Mutating a minibinder against a Helicobacter pylori helicase

The target, a DEAD/DEAH box helicase sequence from Helicobacter pylori: MIANYWKRVFLKISISIFQRVIRPCLNTSQFYDPKNIIRWINVEGEHKLEKTSSYNKDQVQKIIELLEQINRALNQRKIRKTIGIITPYNAQKRCLRSEVEKYGFKNFDEIKIDTVDAFQGEEADIIIYSTVKTCGNLSFLIDSKRLNVAISRAKENLIFVGKKSFFENLRSDEKNIFSAILQVCR

The starting binder, 70 residues in four helices: SEEEERIRYLRRVLRRVKRYLERFLRRTGEEEELALIERIDVDELARVFAETMTPEERVILNLFARFARQ

Backbone model:
Amino acid sequence: MIANYWKRVFLKISISIFQRVIRPCLNTSQFYDPKNIIRWINVEGEHKLEKTSSYNKDQVQKIIELLEQINRALNQRKIRKTIGIITPYNAQKRCLRSEVEKYGFKNFDEIKIDTVDAFQGEEADIIIYSTVKTCGNLSFLIDSKRLNVAISRAKENLIFVGKKSFFENLRSDEKNIFSAILQVCR
Amino acid sequence: SEEEERIRYLRRVLRRVKRYLERFLRRTGEEEELALIERIDVDELARVFAETMTPEERVILNLFARFARQ
Repeated sequence: MIANYWKRVFLKISISIFQRVIRPCLNTSQFYDPKNIIRWINVEGEHKLEKTSSYNKDQVQKIIELLEQINRALNQRKIRKTIGIITPYNAQKRCLRSEVEKYGFKNFDEIKIDTVDAFQGEEADIIIYSTVKTCGNLSFLIDSKRLNVAISRAKENLIFVGKKSFFENLRSDEKNIFSAILQVCR
Repeated sequence: SEEEERIRYLRRVLRRVKRYLERFLRRTGEEEELALIERIDVDELARVFAETMTPEERVILNLFARFARQ
């Protein structure tokens, strides 16, 4: 239909342009860059189970490293920002809170760590999303409304932390929003 | 109504992204793509998105709108 033609043209041109905008920003080796709006940081380590929840310590460690690097970059600029760390799993939330509280970051006005549902109505300058899962079922992560809410909370930067290949290799009948995000981030 | 609000929201988002694309394409001199984008009727496109938008397209569009604010 003609109407669907213009939607396809709009999306195709938009994707082409935004992929170029994102990629040039990634050539700057800065851990904080207000023009590098979205990033995906690959973490290969496998998740583990804790009762009815999942956690991924390699992602926790990567997020700590990222926070240290971001804090240093903000300090060099003499500015302060707010941080939100979001994850769909309670076990991961607990690991993140436990590790992050060991640090005193001077350039973060606030660090809020919570699940997607609890983060409703909140905003942060920088949002870090820990995906946790590296294999298996994605039904919990496929909820587009919850992910759209999380995405909308980032004022400046949105950073995903997770195993890229897991989301890239999912079957086509298991369409997932993370695959769509990776299409833009490449 | 709910549908009117949804279309109004989509019109705002699509207009913001369209303006960004036009500025970019003018700067780079990509005249064929610019001509296509300039022909897009935002009001009609908003109605099409309201009727046909997939969850994946919603995520992507929201990301584009965010980039367009910068």

The site is largely hydrophobic. The binder's first three helices meet the target's helical stretch from Ala3 to Val21, while its fourth reaches across to target Ile37, Ile38, Asn148, Ile151 and Ile181. Every structure and outcome here comes from computation, not from a laboratory measurement. Each candidate mutates the current lead, initially the starting binder, and is compared with it.

1. Is Phe24Ile with Leu63Met harmful or helpful to the complex? Harmful, by prediction, so the lead stands. In helix 1, Phe24 covers target Ile17, Arg20 and Val21, whereas the smaller isoleucine reaches only Ile17. In helix 4, Met63 keeps target Ile38 but trades Ile151 for Ile181 and Val184. Either the lost coverage or the shifted fit could be responsible.

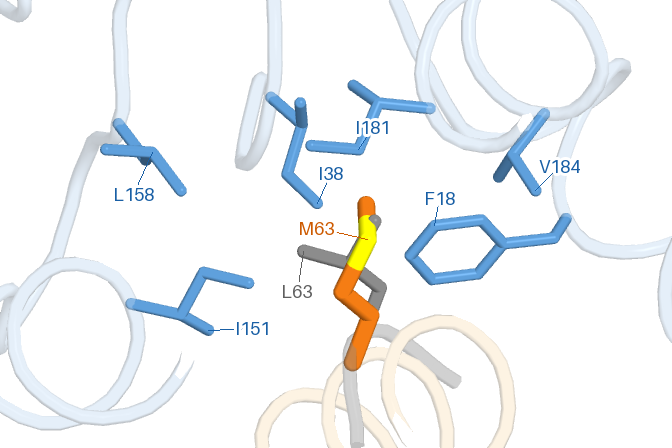
Leu63Met near target Ile38, Ile151, Ile181 and Val184, with the old side chain gray, the new one orange and target residues blue. Dashes in these pictures mark polar contacts in a single prediction; the text follows the consensus of the predictions, so the two can differ.

2. Do Met53Glu, Val59Ala and Arg66Ile reduce the binder's affinity? No, predicted affinity stays about level, and the lead is kept. Loop position 53 only grazes the target either way. Ala59 loses target Ile181 but hydrogen-bonds through its backbone to Asn148. Ile66 rests on target Ile151, giving up arginine's hydrogen bonds to the target backbone, while binder Arg69 gains one to Ala154. Losses and gains may cancel.

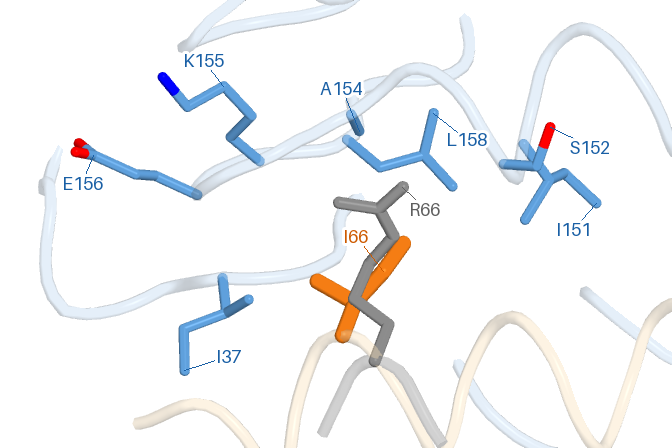
Arg66Ile beside target Ile37, Ile151, Ser152 and Ala154.

3. If we introduce Asn62Val, Phe67Val and Ala68Ile in helix 4, should the binder improve? No, expect no meaningful change, and no new lead. Valine cannot make Asn62's hydrogen bond to target Asn148. Val67 keeps target Phe18 and Ile22 but loses Ile37, while Ile68 leans on Phe18 more than alanine does. Neither that bond nor the ring at 67 seems indispensable.

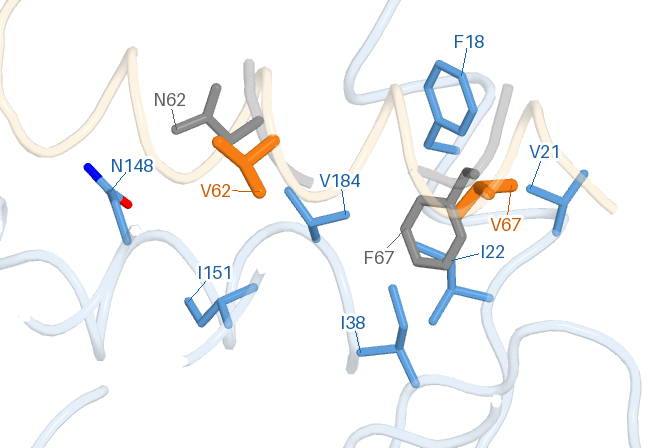
Phe67Val and Asn62Val with target Phe18, Ile22, Asn148 and Ile151.

4. Do Phe49Leu, Leu63Phe and Arg66Lys harm or help the complex? The predicted harm is large, and they are dropped. No reliable binding arrangement emerges, so only the old contacts offer clues. Phe49, in helix 3, lies against target Lys7, Phe10 and Leu11, Leu63 against Ile38 and Ile151, and Arg66 bonds to the target backbone. A rigid ring at 63 might crowd its neighbours, but the three effects cannot be separated.

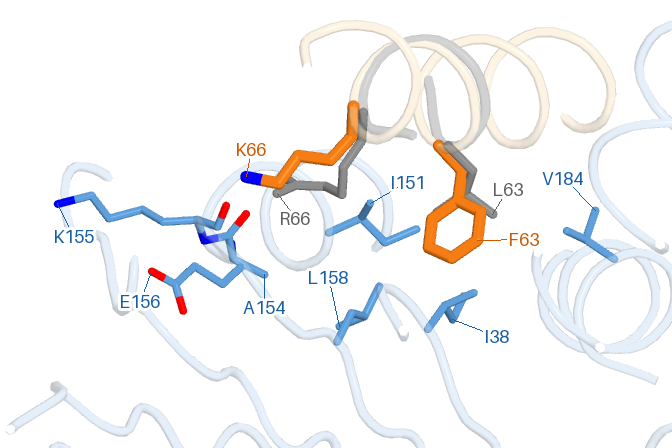
Arg66Lys and Leu63Phe, laid onto the earlier design's pose, near target Ile38, Ile151 and Ala154.

5. Do Val17Ile, Arg58Glu and Phe67Ile lower affinity? No, they raise predicted affinity, and this candidate becomes the lead. The longer binder Ile17, in helix 1, keeps target Phe10 and adds Phe18, which binder Leu21 now also meets. Glu58 stays against target Asn148 despite the charge reversal, and Ile67 retains phenylalanine's partners, target Phe18, Ile22 and Ile37. Fuller burial of Phe18 may contribute, though no mutation is tested alone.

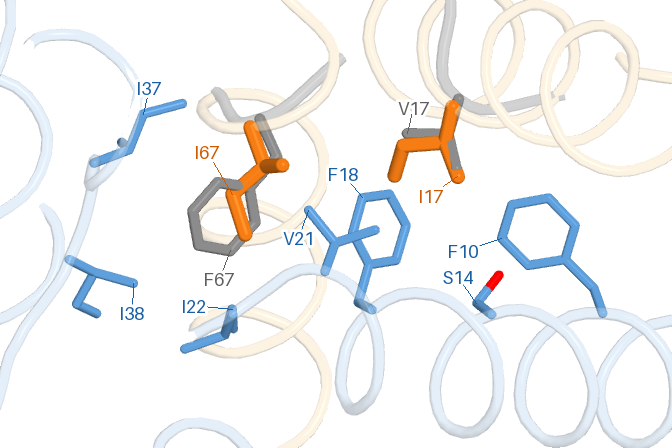
Phe67Ile and Val17Ile with target Phe10, Phe18, Ile22 and Ile37.

6. Should Leu21Met, Phe24Leu and Leu25Val, all in helix 1, improve the binder? No, expect much the same binding, so the lead remains. Met21 trades target Phe18 for Ile13, Leu24 trades target Arg20 for Ile22, and Val25 still meets target Ile17. The salt bridge to target Arg20 passes from binder Glu30 to Glu33. This face appears to accept several hydrophobic shapes.

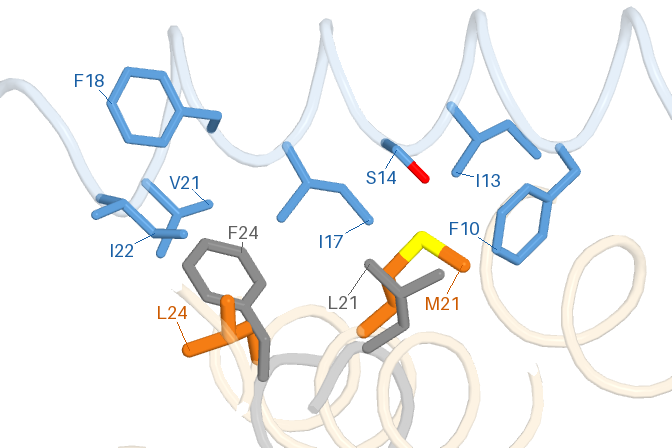
Leu21Met and Phe24Leu along target Phe10, Ile13, Ile17 and Val21.

7. Is Glu30Pro with Phe64Leu harmful or helpful? Neither; the prediction is roughly neutral, and the lead stays. Proline removes the loop's salt bridge to target Arg20. Leu64 keeps target Ser14 and Phe18 but lets go of Ile15 and Val184, which binder Ile60 and Leu63 respectively pick up. The bridge looks dispensable, and neighbours seem to cover for the missing ring.

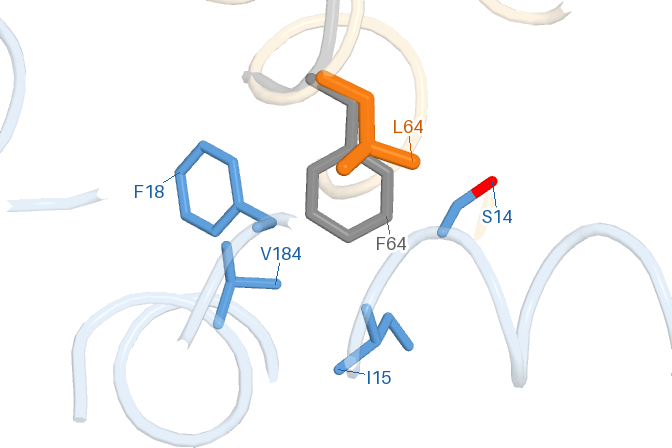
Phe64Leu among target Ser14, Ile15, Phe18 and Val184.

8. Do Glu33Phe and Ile37Gly weaken binding? No, predicted affinity is essentially unchanged, as is the lead. Both helix 2 positions start against target Ile13. Glycine has no side chain to maintain that contact, but Phe33 keeps it, and its broad ring may make up the difference.

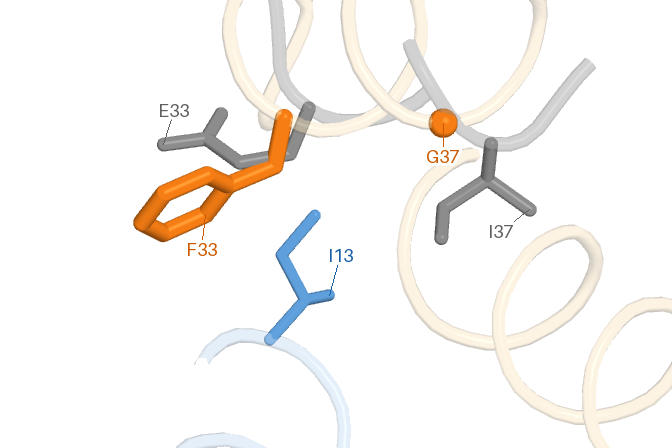
Glu33Phe and Ile37Gly beside target Ile13.

9. If we introduce Leu36Thr and Leu63Glu, should we expect improvement? No, expect a steep decline; the pair is discarded. The complex can no longer be modelled with confidence. In the lead, Leu36 in helix 2 nestles against target Trp6, Val9 and Ile13, and Leu63 against Ile38. Threonine offers less nonpolar surface, and burying glutamate among hydrocarbon side chains would mean stripping water from a charge.

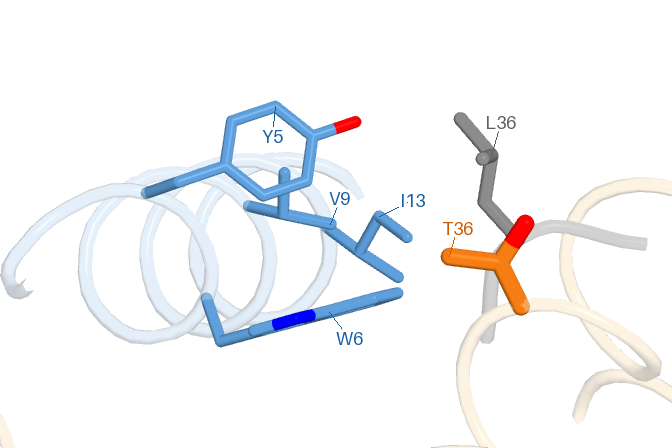
Leu36Thr with target Tyr5, Trp6, Val9 and Ile13.

10. Are Phe24Trp, Glu30Trp and Leu63Glu harmful or helpful? They are predicted to be very harmful and are not kept. The binder's placement becomes uncertain. Bulky tryptophans replace the ring over target Ile17 and Val21 and the salt bridge to Arg20, though candidate 7 tolerates losing that bridge. Glu63, shared with candidate 9, is the natural suspect, without being isolated.

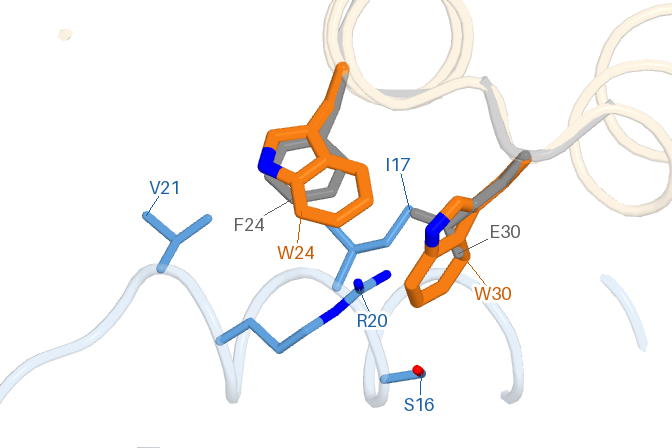
Phe24Trp and Glu30Trp, laid onto the earlier design's pose, near target Ile17, Arg20 and Val21.

11. Do Phe49Met, Val59Phe and Ala68Trp reduce affinity? No, the prediction hardly moves, and the lead holds. Met49 preserves phenylalanine's contacts. Phe59 adds target Ile38 and Ile151, and Trp68 spreads over target Ser14, Ile17 and Phe18. However, binder Ile17, Tyr20 and Leu21 all lose target Phe18, so the extra bulk may simply replace existing packing.

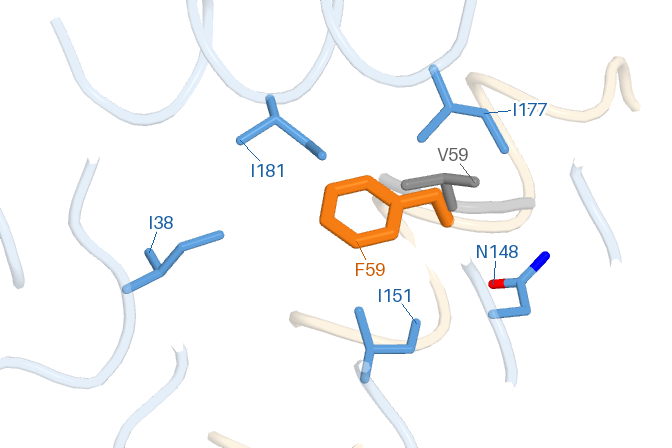
Val59Phe among target Ile38, Ile151, Ile177 and Ile181.

12. Should Leu61Asn and Arg66Leu improve the binder? Yes, a large improvement is expected, and this becomes the lead. Position 61 only brushes target Phe10 and Leu11 before and after. Leu66 gives up arginine's hydrogen bonds to the target backbone, keeps target Ile37 and Ala154, and adds Ile38 and Leu158. Binder Glu58 also gains a hydrogen bond to target Asn148. Leucine plausibly fits a hydrophobic recess that isoleucine misses in candidate 2, although Asn61 may share the credit.

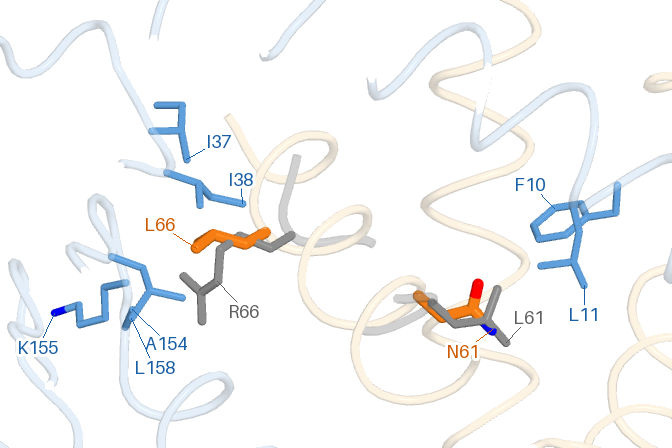
Arg66Leu and Leu61Asn with target Phe10, Leu11, Ile37, Ile38, Ala154 and Leu158.

13. Do Leu21Gln, Glu56Met and Leu63Lys harm or help? They do severe harm in the prediction, and the lead is retained. No dependable docked structure results. In the lead, Leu21 lies on target Phe10, Ser14 and Ile17, and Glu56 on Ile177 and Ala180. Leu63 is now surrounded by target Phe18, Ile38, Ile151, Phe160 and Ile181. An amide at 21 and a charge at 63 probably suit these oily surroundings poorly.

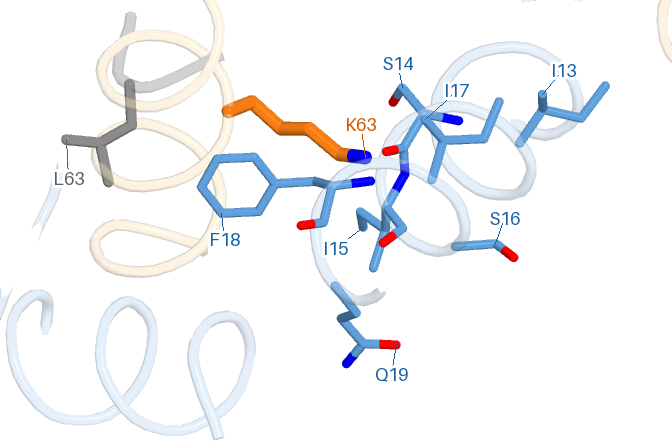
Leu63Lys, laid onto the earlier design's pose, with target residues Ile13 through Gln19.

14. Do Glu31Arg and Ile60Tyr cost affinity? No, predicted affinity stays about the same, and neither is adopted here. Position 31, in helix 2, has no lasting target contact either way. Tyr60 exchanges target Val184 for Ile15 and Phe18, apparently an even trade. A new salt bridge between binder Arg69 and target Glu123 brings no evident net gain.

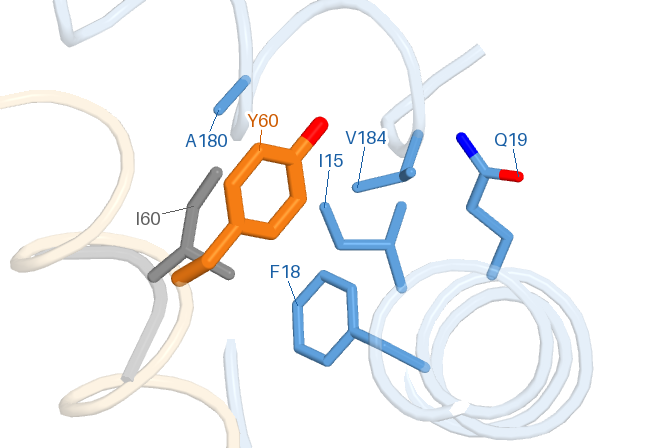
Ile60Tyr near target Ile15, Phe18 and Val184.

15. If we introduce Leu25Ile and Phe64Asn, should the binder improve? No, expect a sharp decline, so both are set aside. The modelled complex becomes unreliable. In the lead, Leu25 meets target Ile17, and Phe64 covers target Ser14, Ile17 and Phe18. Since Val25 and Leu64 are tolerated in earlier candidates, the small, polar asparagine against this hydrophobic patch is the likelier cause.

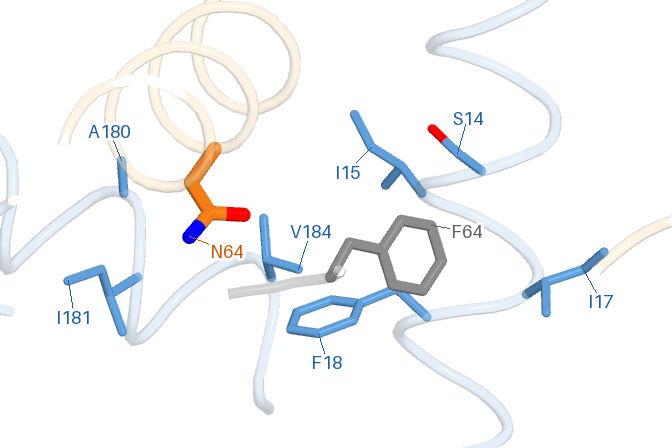
Phe64Asn, laid onto the earlier design's pose, near target Ser14, Ile17 and Phe18.

16. Are Leu14Ser, Arg39Asn and Glu56Asp harmful or helpful? Strongly harmful, by prediction, and the lead stands. No trustworthy binding position is found. In the lead, Leu14 in helix 1 meets target Phe10, Arg39 in helix 2 lies along Trp6, and Glu56 rests on Ile177 and Ala180. Each replacement is shorter, so all three could strip away nonpolar contact, which even charged side chains supply through their stems.

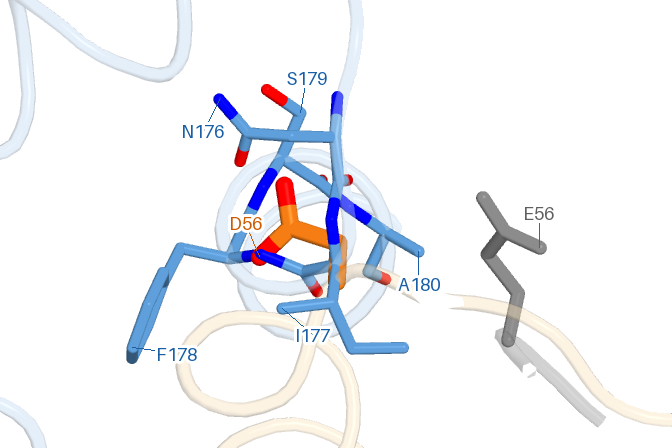
Glu56Asp, laid onto the earlier design's pose, beside target Asn176, Ile177 and Ala180.

17. Do Glu33Gln and Glu58Val reduce affinity? Yes, predicted affinity falls greatly, and both are rejected. Gln33 still meets target Ile13, but Val58 cannot form glutamate's hydrogen bond to target Asn148 and scarcely reaches that residue. Losing this polar partnership may matter, though the contacts do not fully explain so large a drop.

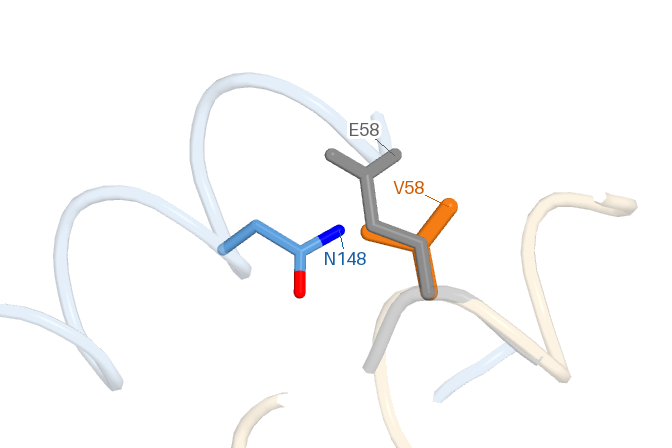
Glu58Val beside target Asn148.

18. Should Ile60Tyr, Asn62Gln and Phe64Met improve the binder? Yes, improvement is expected, and this candidate takes the lead. Tyr60 leaves target Val184 for Ile15, Phe18 and Ile177, while Met64 keeps only Phe18. Gln62 exchanges a hydrogen bond to target Asn148 for contact with Ile151, and the backbone of binder Pro55 now bonds to Asn148. Because Tyr60 brings no net gain in candidate 14, the benefit probably involves the other mutations, perhaps with flexible methionine accommodating the neighbouring ring.

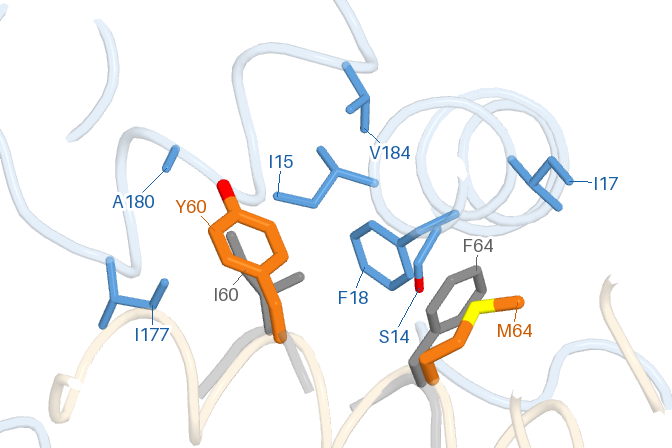
Ile60Tyr and Phe64Met with target Ser14, Ile15, Phe18 and Ile177.

Candidate 18 is the best design overall, predicted to bind far better than the start, with a confidently modelled interface. It carries Val17Ile, Arg58Glu, Ile60Tyr, Leu61Asn, Asn62Gln, Phe64Met, Arg66Leu and Phe67Ile.

Its sequence: SEEEERIRYLRRVLRRIKRYLERFLRRTGEEEELALIERIDVDELARVFAETMTPEEEVYNQLMALIARQ

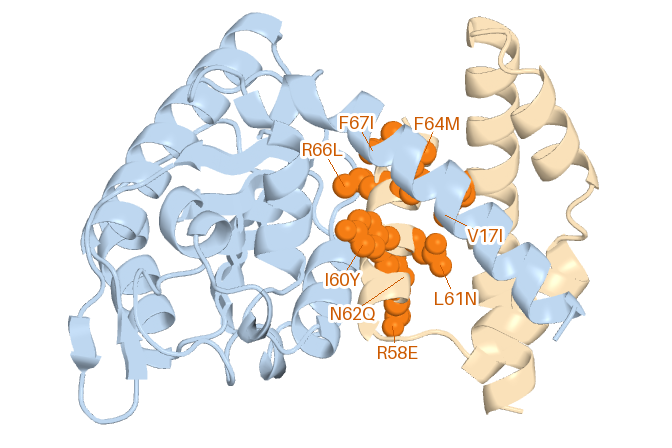
The whole final complex, target pale blue and binder pale orange, with side chains that differ from the start as orange spheres.

For this target, the predictions favor a continuous hydrophobic face on binder helix 4. They favor leucine at 63 against target Ile38 and Ile151, and leucine at 66 reaching Ile38 and Leu158. Around target Phe18 they favor tyrosine at 60 paired with methionine at 64, and isoleucine at 67. They also favor polar partners for target Asn148, notably binder Glu58. Along the target's first helix, they favor keeping nonpolar side chains at binder positions 14, 17, 21, 24, 36 and 49, with some freedom of shape at 21, 24 and 49.

The predictions disfavor replacing Leu63, above all with a charge, since every candidate that changes it declines. They also warn against polar side chains at 14, 21, 36 and 64, and against valine at 58, while extra bulk at 59 and 68 or a salt bridge to target Arg20 appears to add little. Because every candidate combines mutations, each of these preferences remains an inference.